Q: What surface does the binder cover on this target, a DUF1918 domain-containing protein from an unclassified Streptomyces?

Target sequence: MTVIKIGDRVQGPYVLGVVTDVDPDDSHMPYYVQWDGNDYGLWVREGSVRPIAVAAPSDREALVARAKELLADTHHTGADVVAMAAFLAGEPGPASS

Starting antibody Fv: VH: QVQLQQSGPELVKPGASVKMSCKASGYTFTDFPIGWVKQRTGQGLEWIGEIIPLLDEAYYNEKFKDKATLTADKSSNTAYMQLSSLTSEDSAVYFCARDLPGQKVTFAYWGQGTTVTVSS VL: DIELTQSPASLSASVGETVTITCRASGNIKSKLAWYQQKQGKSPQLLVYKASNLADGVPSRFSGSGSGTQYSLKINSLQPEDFGSYYCQHNLNSAQVTFGGGTKLEIK

Co-folded model of the target and the binder:
């Protein structure tokens, strides 16, 4: 069984996303998911998402955390966090504009 | 400008149902939940629940799960609340509200309220 | 469930005074507390979130503070437009959101 954590790709009912934050104090809606194609993420239940199997979740968690640090004092969206994490990973940037 | 425009006042009889609307504009409807809050005359605020239009999922305060039904229509950017089996205790103003970005149940934007009056 | 107890229930003050409204939680809510203002006949308006963050457009004479179980809203140099009701609200567990009972602020 895979524990959902920051950086994981997840599948929602109608959409894919990336977990960019976790609230350990809220067992009802513990995950903030930045959805593909949306400017903002949503807090969701664990049951609302299913993890997509990936090979290296620890690197993704660290990259998302680093991206959040770099953007902390800026006006930014959850999409900006995901784009920054991809940049830090050496991946081509997500489609924009 | 984020706006939540609610439907007009309702005068209903005990035992009936009522359905009210909350039309959102000025933002992408699927980016945020819509929360619902009850206020009886001269009294405080009670959280009813929320609808997440992107996921078609509703979550309820346990006190209201047998009273309220929350739905949304993504094509019209409108959230709905239906109240069933109305009693005088349901006479109140009902607000819809939207969260601050990145927050949960932190209502930065509010509709003007829908007054429901239940009388025999 | 965590209950919020606001005090005082009502308060009268003059323009220019400083007032403090308190909100006590029955358990640690880890600064996950918001403050709302509601003028009579109007919708609530968010003042403070996460205990101390001022919402956009809120005058700097408002400030929130506290942690754990004890929280306060302070209004410096009270203005005529500040009268109304004030509510605290926690969202520690998003399934069990609770508002305080409110504080009615009347201007003398």
């Amino acid at each position: 069984m895979t524990v959902i954590k920051i950086g994981d790709r997840v599948q929602g009912p109608y959409v894919l996303g990336v977990v960019t934050d976790v609230d350990p104090d809220d067992s009802h809606m513990p995950y903030y998911v930045q959805w593909d194609g949306n400017d903002y993420g949503l807090w969701v239940r664990e049951g609302s998402v299913r993890p997509i199997a990936v090979a290296a979740p620890s690197d993704r968690e660290a990259l998302v955390a680093r991206a959040k640090e770099l953007l902390a004092d800026t006006h930014h969206t959850g999409a900006d966090v995901v784009a920054m994490a991809a940049f830090l990973a050496g991946e081509p940037g997500p489609a924009s504009s | 400008q984020v706006q939540l425009q609610q439907s007009g006042p309702e005068l209903v009889k005990p035992g009936a149902s009522v359905k009210m609307s909350c039309k959102a504009s000025g933002y992408t409807f699927t980016d945020f939940p819509i929360g619902w809050v009850k206020q009886r005359t001269g009294q405080g605020l009670e959280w009813i629940g929320e609808i997440i239009p992107l996921l078609d999922e509703a979550y309820y305060n346990e006190k209201f799960k047998d009273k309220a039904t929350l739905t949304a229509d993504k094509s019209s950017n409108t959230a709905y609340m239906q109240l069933s089996s109305l009693t005088s205790e349901d006479s109140a103003v009902y607000f819809c509200a939207r969260d601050l970005p990145g927050q949960k149940v932190t209502f930065a934007y509010w509709g003007q309220g829908t007054t429901v009056t239940v009388s025999s | 469930d965590i209950e919020l107890t606001q005090s005082p229930a009502s308060l009268s003050a003059s323009v220019g005074e400083t007032v403090t409204i308190t909100c006590r939680a029955s358990g640690n809510i880890k600064s996950k507390l918001a403050w709302y203002q509601q003028k009579q006949g109007k919708s609530p308006q968010l003042l403070v979130y996460k205990a101390s963050n001022l919402a956009d457009g809120v005058p700097s004479r408002f400030s929130g503070s506290g942690s754990g179980t004890q929280y306060s809203l302070k209004i410096n140099s009270l203005q005529p437009e500040d009268f109304g009701s004030y509510y605290c609200q926690h969202n520690l567990n998003s399934a069990q959101v609770t508002f305080g009972g409110g504080t009615k602020l009347e201007i003398k």

A: It covers strands with exposed aromatic and aliphatic side chains, and neighbouring loops, one rich in aspartate. The structures and binding effects described here are all computed, not measured. Numbering is sequential along each chain. Binder residues are marked heavy or light, and all others are the target's. Each variant is compared with the template, the best design so far.

Q: What does heavy L55K do in CDR-H2?

A: It comes out behind in the prediction. Leucine rests against P13, W35 and V44. Lysine keeps P13 and hydrogen-bonds to S48 but leaves the other two, probably a poor trade on this hydrophobic patch.

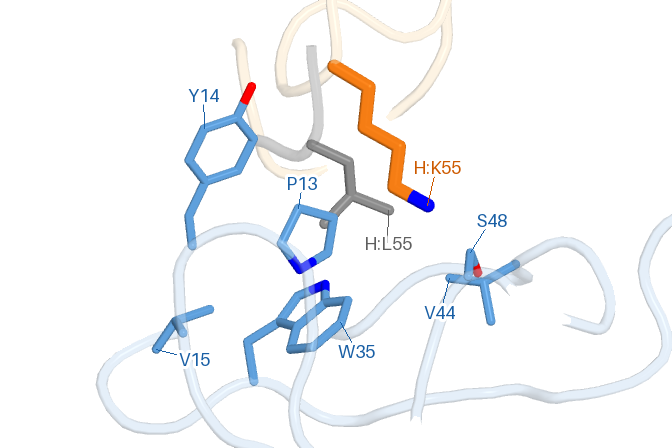
Heavy L55K near P13, W35, V44 and S48, with the old side chain gray, the new one orange and target residues blue. Only one of the repeated predictions is pictured each time, with dashes for its possible hydrogen bonds; some don't hold up in repeat predictions, and the text doesn't count them.

Q: And heavy Y59R/K104E?

A: This variant falls far behind, with no reliable pose predicted. In the template, heavy Y59 lies against H28, M29 and R45, while heavy K104 in CDR-H3 forms salt bridges with D23 and D26. Both replacements would bring like charges together, a plausible cause, though their effects cannot be separated.

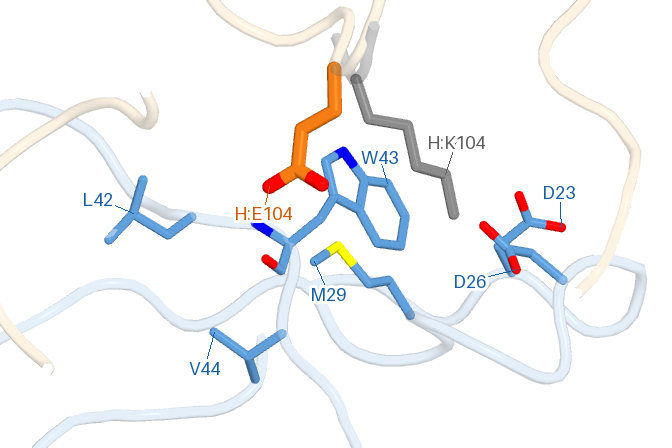
Heavy K104E laid onto the earlier design's pose, beside D23, D26, M29 and W43.

Q: How does light S94V fare in CDR-L3?

A: The prediction puts it level with the template. Serine hydrogen-bonds to D26 through both backbone and side chain. Valine keeps the backbone bond and trades the other for contact with H28 and M29.

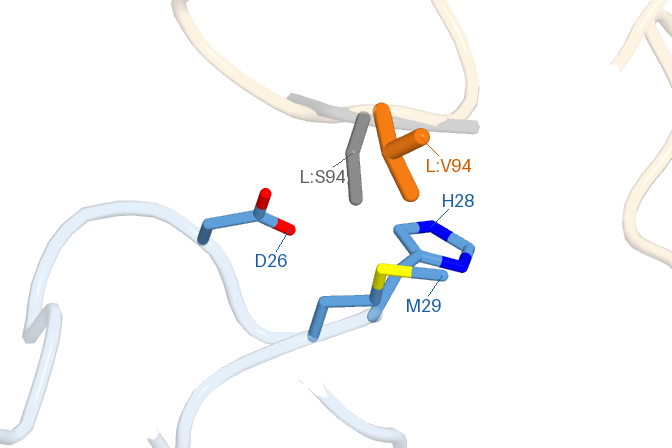
Light S94V with D26, H28 and M29.

Q: What about light S94G?

A: It also comes out level. Glycine has no side chain yet retains the backbone bond to D26, suggesting that the serine hydroxyl is dispensable.

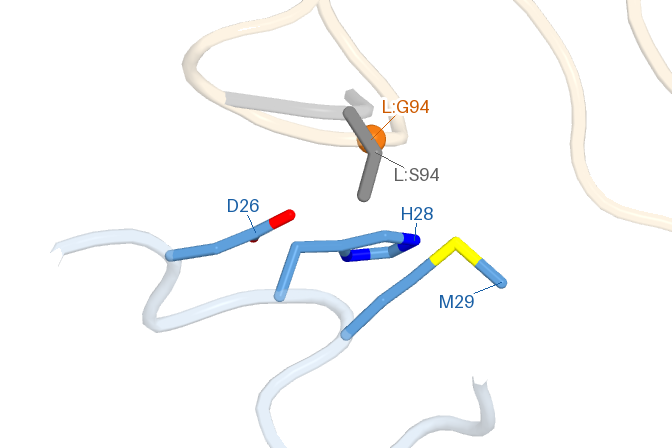
Light S94G beside D26, H28 and M29.

Q: What comes of heavy D31E with light L92Y?

A: The predicted standing is unchanged. In CDR-H1, glutamate gives up aspartate's hydrogen bond to N38 and its contact with Y40, bonding instead to the backbone of D39, whose like charge remains close. In CDR-L3, tyrosine rests on D25, which leucine only grazes.

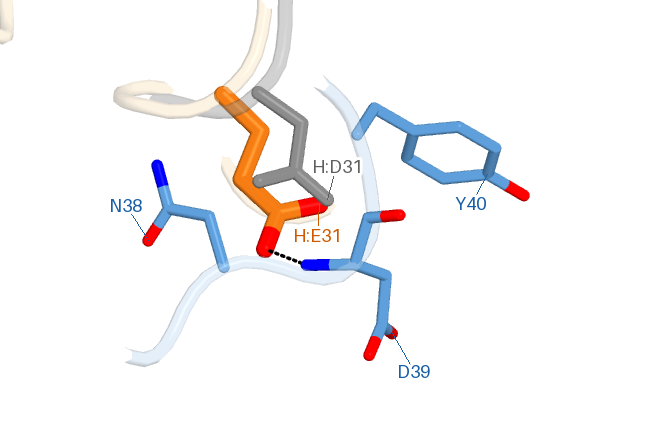
Heavy D31E near N38, D39 and Y40.

Q: And heavy G102D in CDR-H3?

A: It comes out about even. The backbone hydrogen bond to W43 survives, and aspartate adds packing and a hydrogen bond with the target's Y32. The cost of stripping water from a carboxylate may cancel that gain.

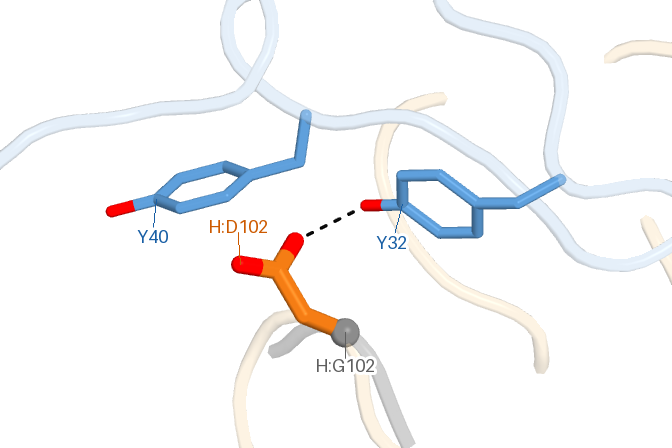
Heavy G102D with the target's Y32 and Y40.

Q: Where does light S94K land?

A: It lands behind in the prediction. Lysine keeps the backbone bond to D26 and touches M29, but finds no salt bridge. Since valine and glycine also lack the hydroxyl, the long, charged side chain is the likelier problem.

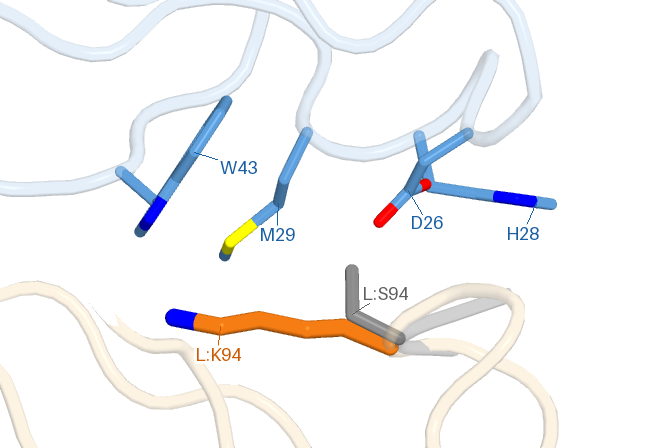
Light S94K among D26, H28, M29 and W43.

Q: What happens with heavy F32L/Y59S?

A: The pair draws level with the template. Leucine in CDR-H1 contacts Y40 as phenylalanine does. Serine in CDR-H2 replaces tyrosine's packing and its bond to S48 with hydrogen bonds to H28 and R45. Neither ring seems essential, although the two effects could offset each other.

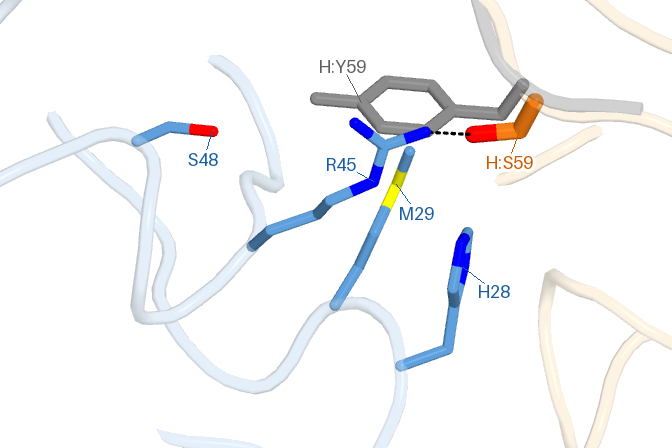
Heavy Y59S near H28, M29, R45 and S48.

Q: How about heavy D31R?

A: The prediction barely moves. Arginine removes the like charge near D39 but abandons N38 and Y40, only brushing G41 and L42. This position appears to tolerate either charge.

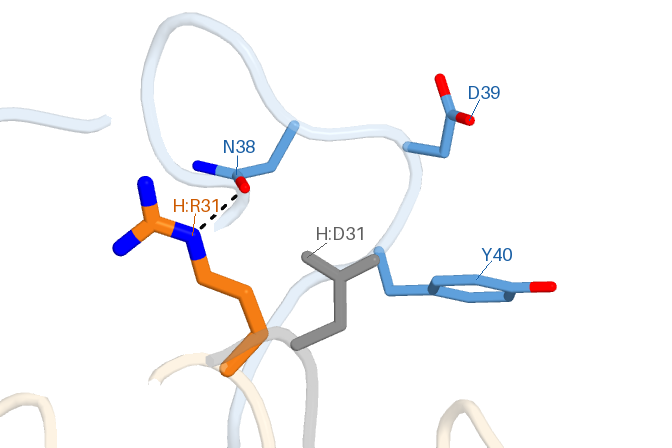
Heavy D31R with N38, D39 and Y40.

Q: And light A95Q in CDR-L3?

A: It comes out even. Alanine and glutamine both lean on H28, and the longer polar side chain finds no further partner.

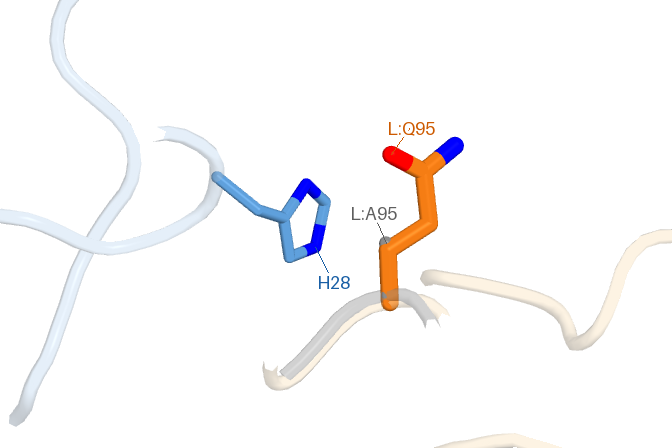
Light A95Q beside H28.

Q: What does heavy L54V do in CDR-H2?

A: It holds level in the prediction. The shorter valine keeps V15 and W35 but no longer reaches L42. Heavy I52 now touches that residue, perhaps compensating.

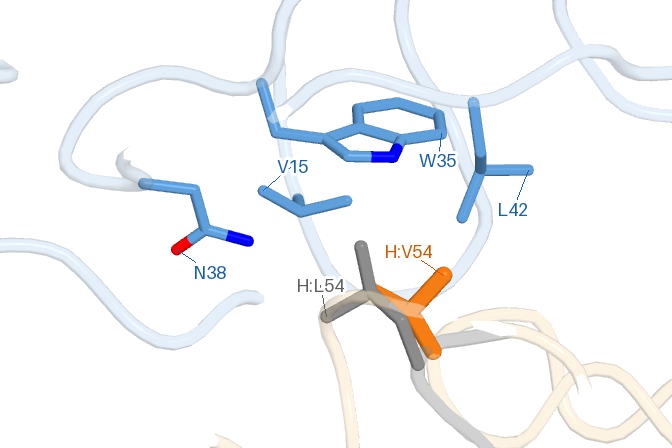
Heavy L54V near V15, W35 and L42.

Q: And heavy L55F?

A: This one comes out ahead in the prediction and becomes the template. Phenylalanine retains leucine's contacts with P13, W35 and V44 and extends to L42 and S48. The broad ring probably covers the hydrophobic patch more fully, consistent with lysine's setback here.

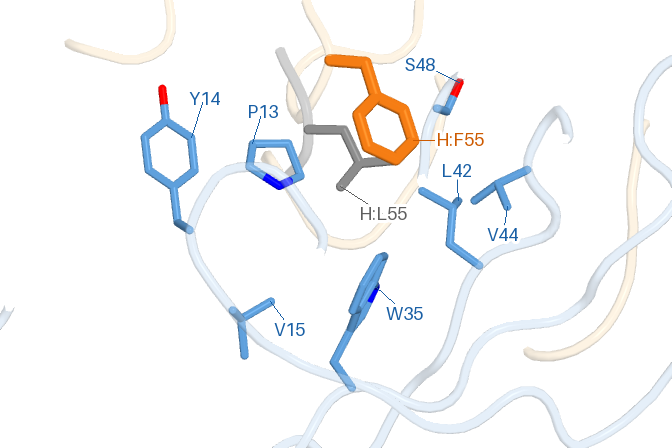
Heavy L55F among P13, W35, L42, V44 and S48.

Q: What follows from heavy I52K with light N93D?

A: Together they move ahead in the prediction, and both are carried forward. In CDR-H2, isoleucine's packing on M29 gives way to a lysine that only skims the surface. In CDR-L3, where asparagine hardly touches the target, aspartate settles against D26 and S27, hydrogen-bonding to the backbone and side chain of S27 despite the like charge of D26. Light S94 also gains a bond to H28. A closer grip on this loop may explain the gain, but neither replacement is tested alone.

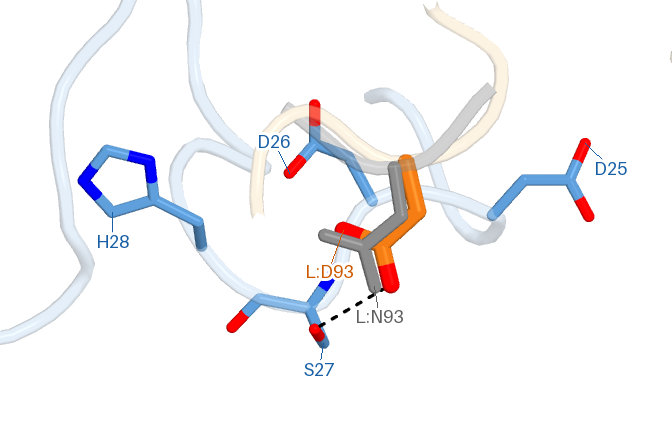
Light N93D near D26, S27 and H28, with the old binder laid onto the new pose.

Q: How does heavy P33Y fare in CDR-H1?

A: The prediction places it ahead, making it the new template. Proline contacts only L42. Tyrosine keeps that contact, reaches M29 and hydrogen-bonds to the backbone of W43, while heavy K52 gains a bond to H28. A ring with a polar tip seems suited to hydrophobic side chains beside an exposed strand backbone.

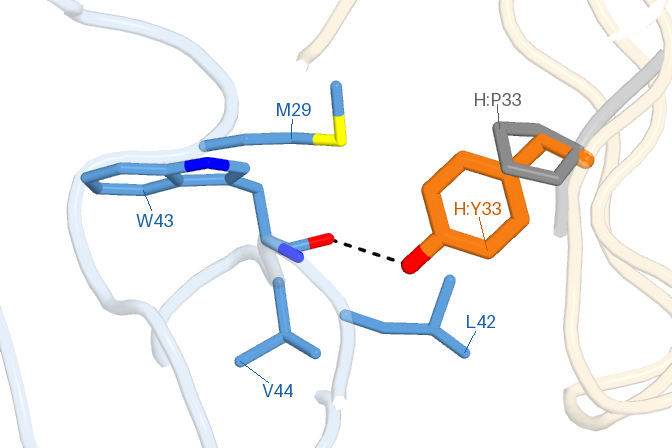
Heavy P33Y with M29, L42, W43 and V44.

Q: What about heavy Q103W with light K32N?

A: They come out far behind, and the predicted pose is too uncertain to read. In the template, heavy Q103 in CDR-H3 just grazes W43, while light K32 in CDR-L1 forms salt bridges with D23 and D25. Losing that charge could be costly, but the bulky tryptophan could also be responsible.

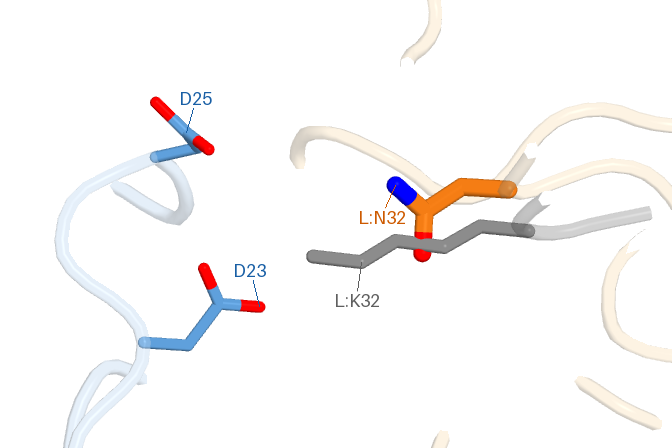
Light K32N beside D23 and D25.

Q: And heavy Q103I alone?

A: It too drops far behind in the prediction. Isoleucine, like glutamine, scarcely touches W43, so the contacts do not explain the result. Glutamine may help shape the loop, which would fit the tryptophan variant as well.

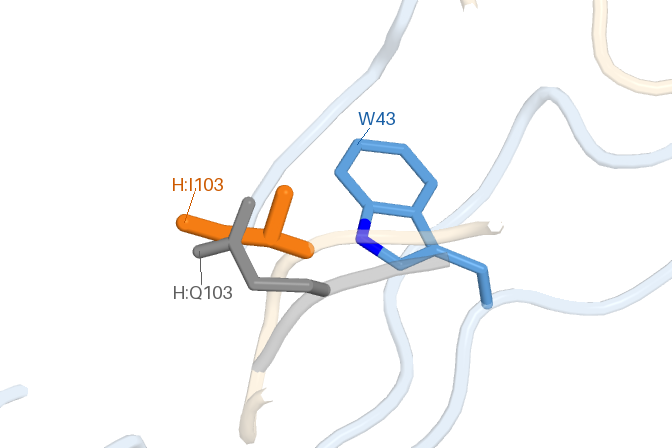
Heavy Q103I near W43.

Q: What does heavy P101V with light A95L give?

A: The prediction leaves this pair far behind. Valine in CDR-H3 touches Y40 as proline does, and leucine rests on H28, which alanine only brushes in this template. Elsewhere, heavy Y33 loses both L42 and its bond to the W43 backbone, and heavy D31 shifts its hydrogen bond from N38 to Y40. Removing proline may loosen the loop and disturb its neighbours, but leucine's part cannot be excluded.

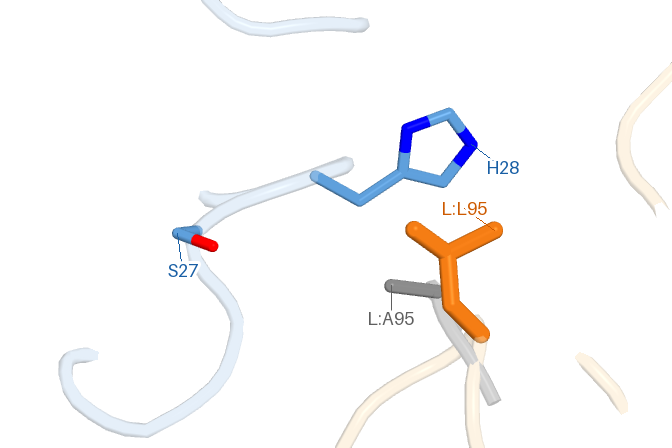
Light A95L with S27 and H28.

Q: Which design is best overall?

A: The one carrying heavy P33Y/I52K/L55F and light N93D. It comes out far ahead of the start in the prediction, with a confidently modelled interface.

Final sequence: VH: QVQLQQSGPELVKPGASVKMSCKASGYTFTDFYIGWVKQRTGQGLEWIGEIKPLFDEAYYNEKFKDKATLTADKSSNTAYMQLSSLTSEDSAVYFCARDLPGQKVTFAYWGQGTTVTVSS VL: DIELTQSPASLSASVGETVTITCRASGNIKSKLAWYQQKQGKSPQLLVYKASNLADGVPSRFSGSGSGTQYSLKINSLQPEDFGSYYCQHNLDSAQVTFGGGTKLEIK

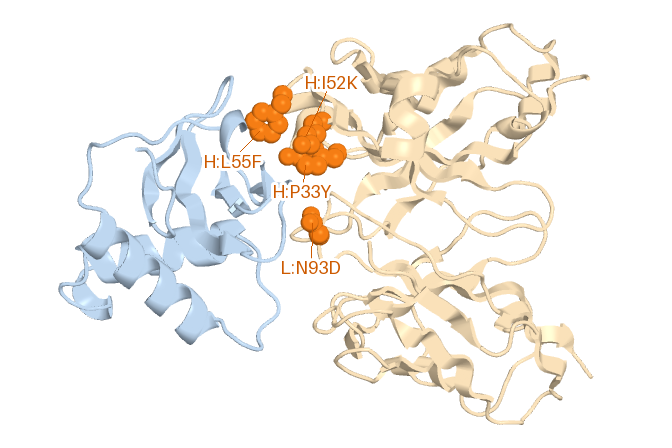
The whole final complex, with the target pale blue, the binder pale orange and side chains that differ from the start as orange spheres.

Q: What does this target want from a binder?

A: The predictions favor hydrophobic cover over P13, W35, L42 and V44, with phenylalanine at heavy 55 and leucine or valine at heavy 54. They favor tyrosine at heavy 33, spanning M29 and L42 and bonding to the W43 backbone. Heavy K52 and light D93 are favored as a pair, offering hydrogen bonds to H28 and S27.

Lysines at heavy 104, light 30 and light 32 meet the acidic cluster of D23, D25 and D26 and look worth keeping, though none is tested alone. Heavy Q103 is best retained, and probably heavy P101 too. Heavy 31 and 102 appear more forgiving, and light 94 accepts small, uncharged residues while its backbone holds D26.

The predictions argue against lysine at heavy 55 or light 94, isoleucine at heavy 103, and combinations that strip positive charge from beside the acidic cluster.